# Fitting a helical minibinder to a bacterial VOC family protein

The surface this binder covers on its target, a bacterial VOC family protein, has two parts: a methionine-rich stretch of β-sheet, and a neighbouring patch of loop and short helix where a proline sits among acidic side chains. Nothing here was tested at the bench; the structures and all effects on binding are a model's predictions.

Target sequence: MNVETYLFFNGKCEEALTFYQDLLGIEVSMLMKYDESPDQSICPPNCGDKVMHANFKIGDTSLMASDGDCAGEPNFAGFSLSFNVASEEEGIRIMEGLATNGKITMPLAPSFWGGLFGMVTDQYGMSWMVSVLEA

Starting binder, 67 residues: SSAEVLAARRRLLRELDRYDEEEFPEVRRTRRFLEKAEAGGALPTFAGFVALARAFVDRNRGKWKRR

Predicted structure:
Amino acid sequence: MNVETYLFFNGKCEEALTFYQDLLGIEVSMLMKYDESPDQSICPPNCGDKVMHANFKIGDTSLMASDGDCAGEPNFAGFSLSFNVASEEEGIRIMEGLATNGKITMPLAPSFWGGLFGMVTDQYGMSWMVSVLEA
Amino acid sequence: SSAEVLAARRRLLRELDRYDEEEFPEVRRTRRFLEKAEAGGALPTFAGFVALARAFVDRNRGKWKRR
Repeated sequence: MNVETYLFFNGKCEEALTFYQDLLGIEVSMLMKYDESPDQSICPPNCGDKVMHANFKIGDTSLMASDGDCAGEPNFAGFSLSFNVASEEEGIRIMEGLATNGKITMPLAPSFWGGLFGMVTDQYGMSWMVSVLEA
Repeated sequence: SSAEVLAARRRLLRELDRYDEEEFPEVRRTRRFLEKAEAGGALPTFAGFVALARAFVDRNRGKWKRR
């Protein structure tokens, strides 16, 4: 039995995945748009060039994403995506990159459990936790 | 099983080869969809995409001209 994360970006999925690819080097293995579907009658209103389904990886972790019904704004309340980086330099770069049109909610700083820890909400409302492991 | 889904995909692709993609662009769209769907990786998603294509082909092939 496996659990996989599915993220809804409400019209911003392709833009968001491009942003994460440029900043984090995520790997998008497949991205299927609604207008690529054989049956166009299943396409929600105003969703033609939007993402029906995407698979991507952050490091070794697989995730799924789409634009859903393309309505409203993304809502990522109640969870965060947490990952580790190998250096303080990389941690600073990622924190600053994710903060582009977003908000650092906890600056990267020493944590009581060791290493550095920070939190940032990106421009799509995704909450991230960035940890820098001690060498 | 993934072998069954792959076989279903191959049968659909062979079936689509019989029809005129120039006059019926949805034939080409369905072919491209099926070619892309395997890259999706996860078995439930891949199986779902193949089933969607099968249902569409079954519903529409009577309208298509052979090539």

The binder's second and third helices face the target. Along the sheet they meet the target's M30, L31, M32, M52, H53 and N55, and beside it E36, S37, P38, D39 and Q40. Each variant is built on and compared with the baseline, the best design so far. Substitutions always refer to the binder.

## 1. F33R/F49Y/R59N

With F33R/F49Y/R59N, the design is predicted to bind far worse, and the baseline stays. The variant has no reliable placement on the target, so only the old contacts can guide us. The binder's F33 lies against the target's M32, S37, P38 and M52, F49 covers the sheet's methionines and H53, and R59 forms a salt bridge with the target's D39. Adding polarity to greasy contacts while removing a charge pair could plausibly cost on both counts.

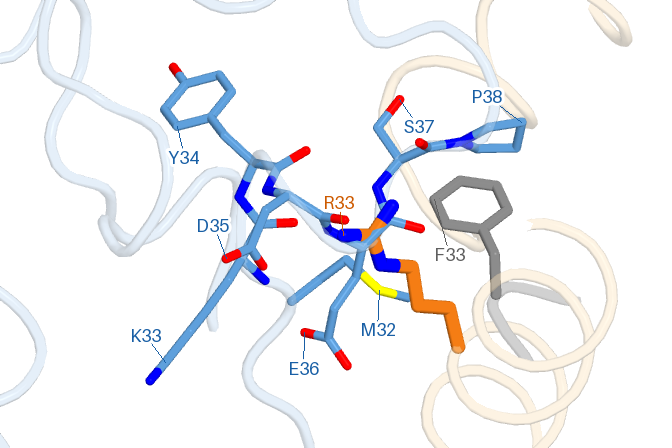
F33R overlaid on the baseline pose near target M32, S37 and P38, with the old side chain gray, the new one orange and target residues blue. The close-ups each come from a single predicted structure, whose polar contacts are dashed; the description keeps to bonds found in a majority of the models.

## 2. F33Y/K36A/T45N

The modelled interface deteriorates sharply under F33Y/K36A/T45N, which is set aside. No dependable pose emerges. In the baseline, K36 packs against the target's M32, hydrogen-bonds to the L31 backbone and pairs with E36; alanine has neither the reach nor the charge for this. That is a likely cost, although F33 and T45, which rests on the target's H53, change too.

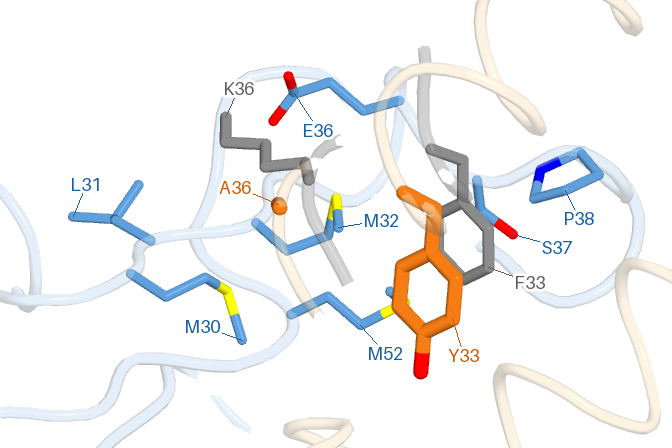
F33Y and K36A overlaid on the baseline pose, with target L31, M32, E36 and P38.

## 3. G40A/F49Y/A53L

G40A/F49Y/A53L is expected to be a much weaker binder and is dropped. Its position on the target is uncertain. The baseline's G40 makes a backbone hydrogen bond to the target's N55, F49 sits on the sheet, and A53 only grazes the target's P38. All three side chains grow, so crowding is possible, as is an unsatisfied tyrosine hydroxyl among the methionines.

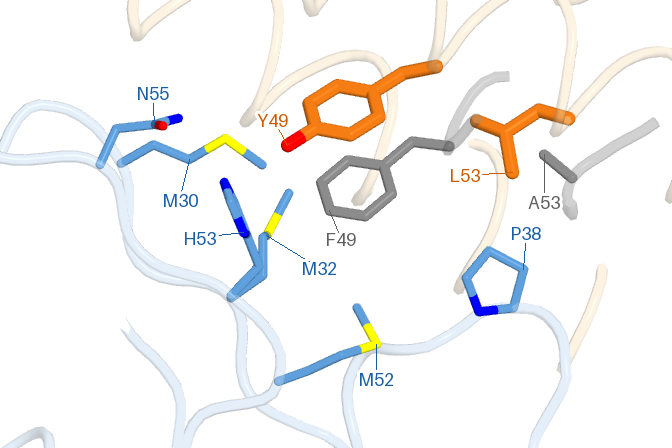
F49Y and A53L beside target M30, M32, P38, M52 and H53.

## 4. R29L/A53L

Predicted affinity decreases steeply with R29L/A53L, leaving the baseline in place. The model cannot settle on a complex. The binder's R29, in helix 2, runs along the target's E36, S37 and Q40 and hydrogen-bonds to the backbone of S37 and P38. Leucine cannot donate those bonds, but A53L is also present and may share the blame.

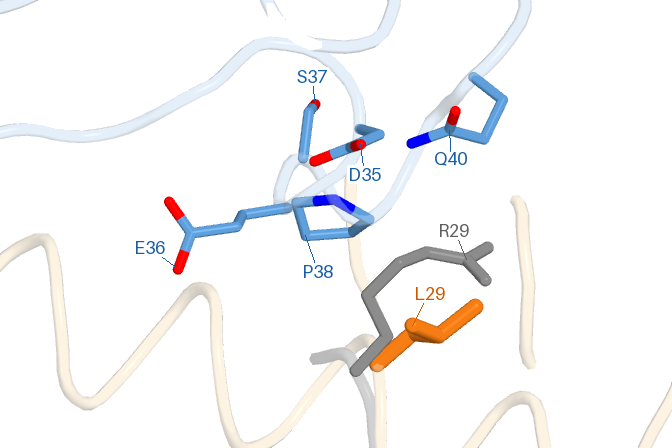
R29L overlaid on the baseline pose, with target E36, S37, P38 and Q40.

## 5. T30W/T45N/L52V

For T30W/T45N/L52V, the modelled interaction gets much weaker, and nothing is kept. There is no trustworthy pose to inspect. The binder's T30 and L52 both lean on the target's P38, while T45 touches its H53. Tryptophan may be too large for the threonine's space, though that cannot be separated from the other changes.

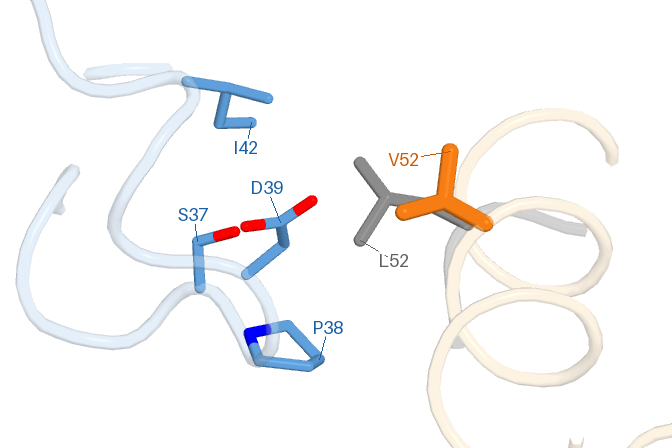
L52V overlaid on the baseline pose near target S37, P38 and D39.

## 6. T30W/F49V/F56N

T30W/F49V/F56N is predicted to bind much worse and is discarded. Again the binder is not placed with confidence. Helix 3 gives up two aromatic rings: F49 on the sheet and F56 against the target's P38 and D39. Aromatic faces pack well on methionine and proline, and the smaller replacements probably cover less, while T30W adds bulk beside that same proline.

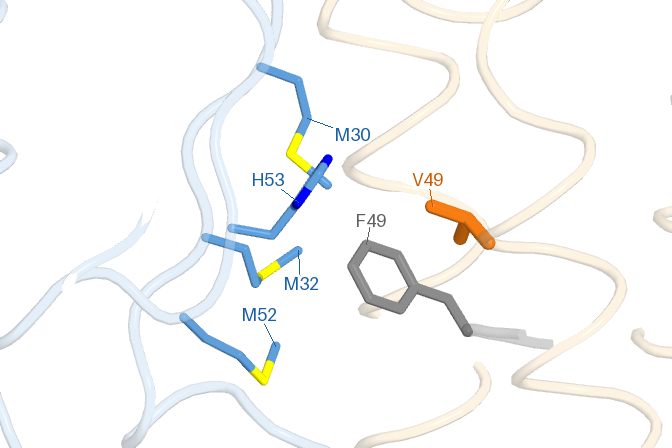
F49V with target M30, M32, M52 and H53.

## 7. A37L/F46Y/L52S

The modelled interface improves with A37L/F46Y/L52S, which becomes the baseline. The binder's L37, like the alanine before it, just brushes the target's M32. Y46 comes lightly against the target's M30 and N55, where phenylalanine had no steady contact. Meanwhile S52 gives up the leucine's packing on the target's P38, G40 loses its hydrogen bond, and F49 leaves the target's M30 and M32. These contacts do not explain the gain, but they suggest that L52 is dispensable.

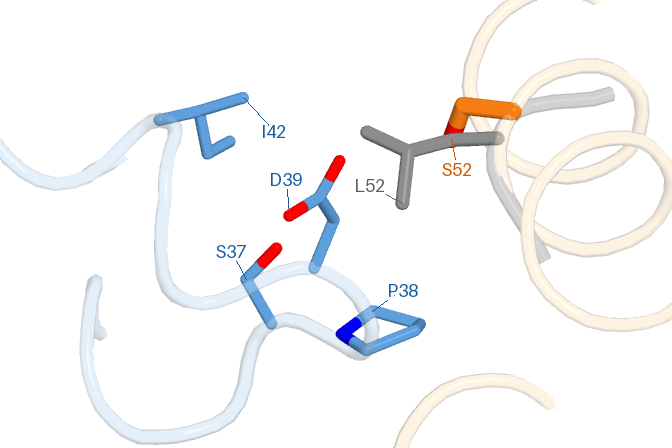
L52S near target S37, P38, D39 and I42.

## 8. G40A/T45Q

G40A/T45Q is expected to be a stronger binder, and both substitutions are carried forward. The new methyl group of A40 packs on the target's M30, and L37 now settles against its M32. Q45 trades the threonine's contact with the target's H53 for a faint one with N55. Better methionine coverage is a reasonable explanation, and alanine also favors a helix more than glycine does. G40A appeared in variant 3 as well, a reminder that a substitution cannot be judged from one combination.

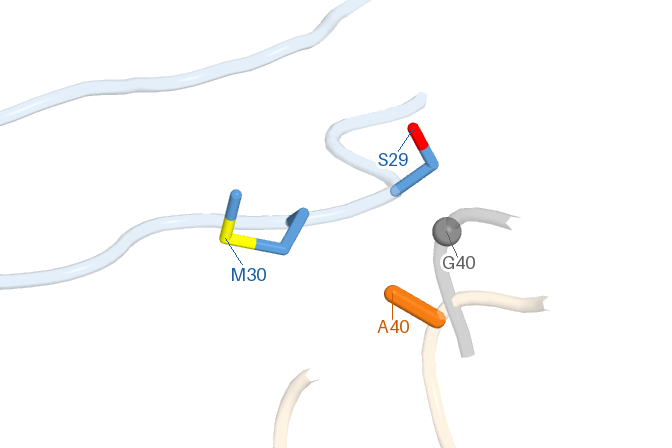
G40A beside target S29 and M30.

## 9. F49W/A53N

With F49W/A53N, predicted affinity decreases greatly, so variant 8 remains the baseline. No convincing complex is found. The binder's F49 now rests on the target's M52 and H53, where a larger ring may not fit. Asparagine at 53 also brings a polar group close to the target's P38 and is a poorer helix former than alanine.

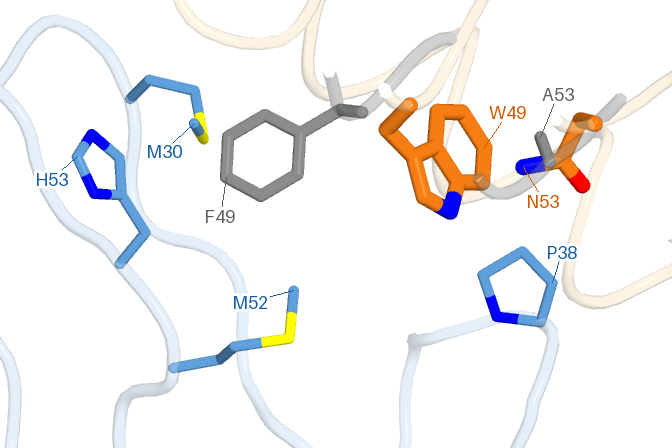
F49W and A53N overlaid on the baseline pose, with target M30, P38, M52 and H53.

## 10. F33K/K36H/F56Y

The modelled interaction gets far weaker with F33K/K36H/F56Y, and the baseline holds. The resulting pose is too uncertain to read. Lysine at 33 replaces the ring lying between the target's M32 and P38. Histidine at 36, shorter than lysine and usually neutral, is unlikely to preserve the salt bridge to the target's E36. The effect of adding a hydroxyl to F56 is unresolved.

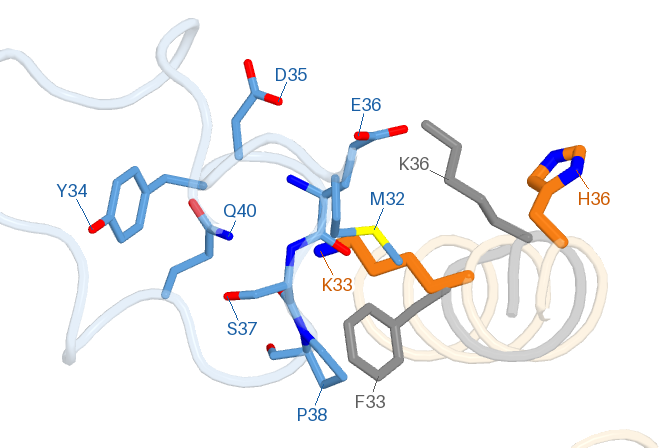
F33K and K36H overlaid on the baseline pose near target M32, E36, S37 and P38.

## 11. K36R/A40L

K36R/A40L is expected to be a far weaker binder and is not adopted. It has no well-defined docking position. Arginine keeps the positive charge, but its broad tip may not reproduce lysine's joint fit to the target's L31 backbone and E36. Alternatively, leucine may overfill the space where A40 meets the target's M30.

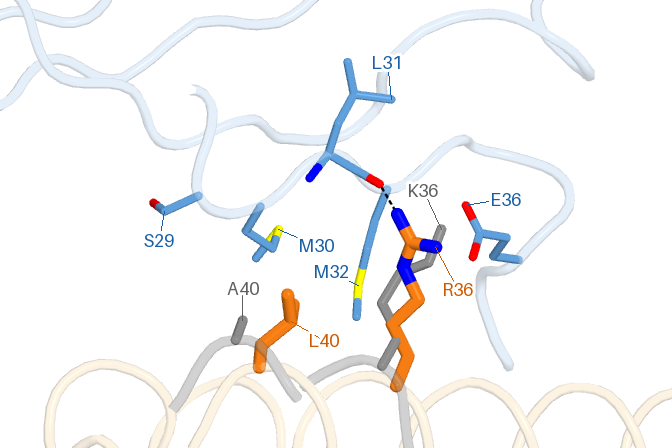
K36R and A40L with target M30, L31, M32 and E36.

## 12. R9I/Q45E/D58E

R9I/Q45E/D58E is predicted to bind better and takes over as the baseline. E45 hydrogen-bonds to the target's N55, which glutamine merely skimmed, although it also brings a like charge near the target's E4. Elsewhere, F33 regains the target's M52, K36 reaches its M30, and Y46 packs against N55. The closer fit may outweigh the repulsion. Positions 9, in helix 1, and 58, in helix 3, make no steady target contact before or after, but indirect contributions remain possible.

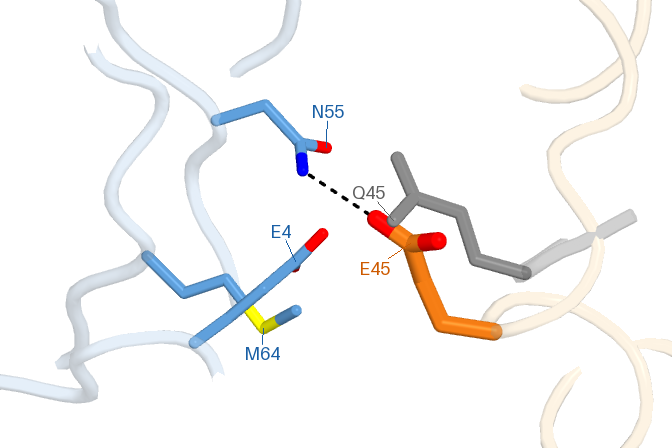
Q45E among target E4, N55 and M64.

## 13. P25E/Y46L

Under P25E/Y46L the modelled interface deteriorates greatly, and variant 12 stays the baseline. Leucine at 46 still touches the target's M30 but loses the tyrosine's packing and hydrogen bond with N55. E45 also loses its bond to N55, and K36 leaves M30, although F49 picks up the target's M32. This suggests that Y46 helps organize the contacts around it. Position 25 stays off the interface, but replacing its proline could alter helix 2.

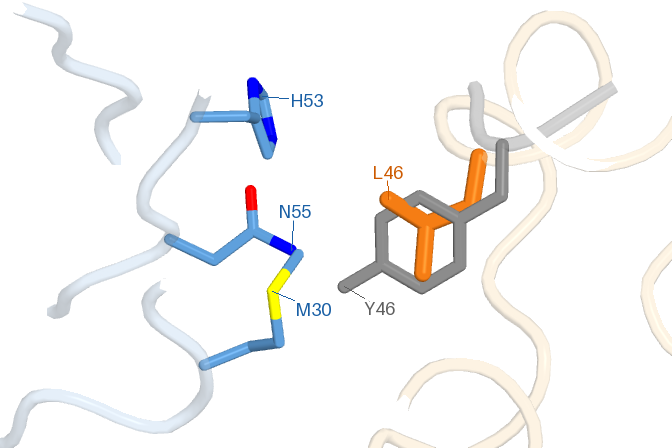
Y46L with target M30, H53 and N55.

## 14. R29W/K36I/R59E

Predicted affinity decreases drastically for R29W/K36I/R59E, which is rejected. The model offers no credible pose. All three positive side chains facing the target's acidic patch are gone, putting at risk R29's backbone hydrogen bonds and K36's salt bridge. E59 would also face the target's D39 with a like charge.

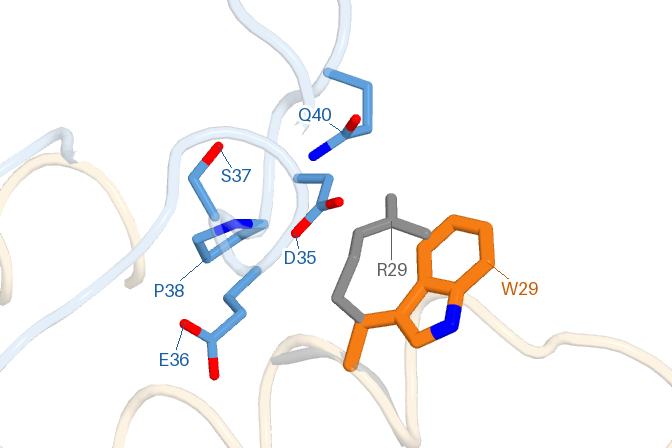
R29W overlaid on the baseline pose near target D35, E36, S37, P38 and Q40.

## 15. R29K/F33Y/K36N

R29K/F33Y/K36N is predicted to bind far worse, so the baseline is unchanged. Y33 keeps the phenylalanine's contacts, and K29 still hydrogen-bonds to the target's backbone, now at D35 and S37. N36, however, only grazes the target's M32 and E36, losing the salt bridge, the L31 hydrogen bond and the M30 contact. Y46 also stops packing on the target's N55. K36N is the likeliest cause, though it is not tested alone.

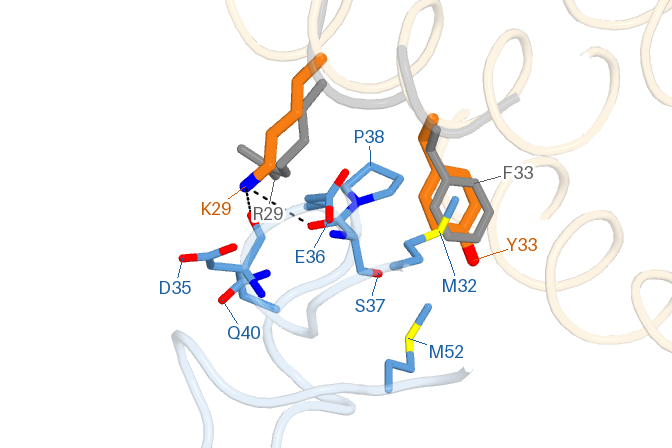
R29K and F33Y with target M32, D35, E36, S37, P38 and M52.

## 16. F33S/F56H

The modelled interaction gets weaker with F33S/F56H, and neither substitution is kept. Serine at 33 retains the target's M32 but no longer reaches S37, P38 or M52. H56 preserves the packing on the target's P38 and D39 and adds a hydrogen bond to the P38 backbone. Along the sheet, L37 gains the target's M30, E45 bonds to H53, F49 swaps H53 for M32, and Y46 stops packing on N55. These adjustments may partly offset the missing ring at 33.

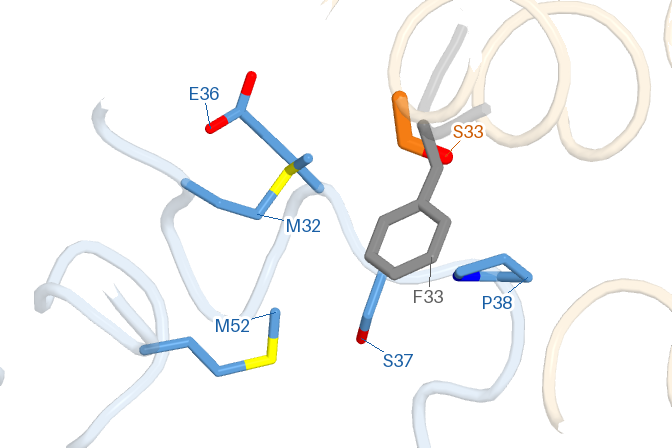
F33S with target M32, E36, S37, P38 and M52.

## The resulting design

The best design is variant 12, carrying R9I/A37L/G40A/T45E/F46Y/L52S/D58E. It is predicted to bind far better than the start, with a confidently modelled interface.

Final sequence: SSAEVLAAIRRLLRELDRYDEEEFPEVRRTRRFLEKLEAAGALPEYAGFVASARAFVERNRGKWKRR

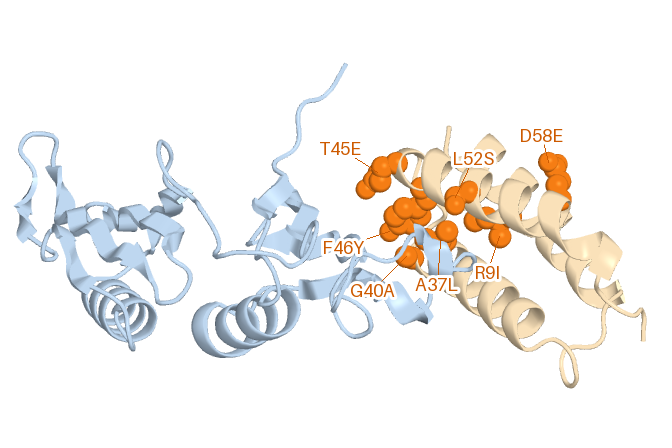
The final complex, with the target pale blue, the binder pale orange and side chains that differ from the start as orange spheres.

## What this target wants

Because substitutions came in groups, preferences at single positions are inferences. Over the target's methionines and P38, the predictions favor nonpolar cover: phenylalanine at binder positions 33 and 49, leucine at 37, a small alanine at 40, and a ring at 56. At the target's N55, they favor hydrogen-bonding partners, here Y46 and E45.

Around the acidic patch, they favor long, positive side chains on the binder: R29 for the target's S37 and P38 backbone, K36 for its L31 backbone and E36, and R59 for its D39. Every variant that replaces K36 is predicted to bind far worse, even the one with arginine.

The predictions argue against removing these charges, replacing F33 or F49, losing the tyrosine at 46, or putting larger side chains at binder positions 30 and 53 beside the target's proline.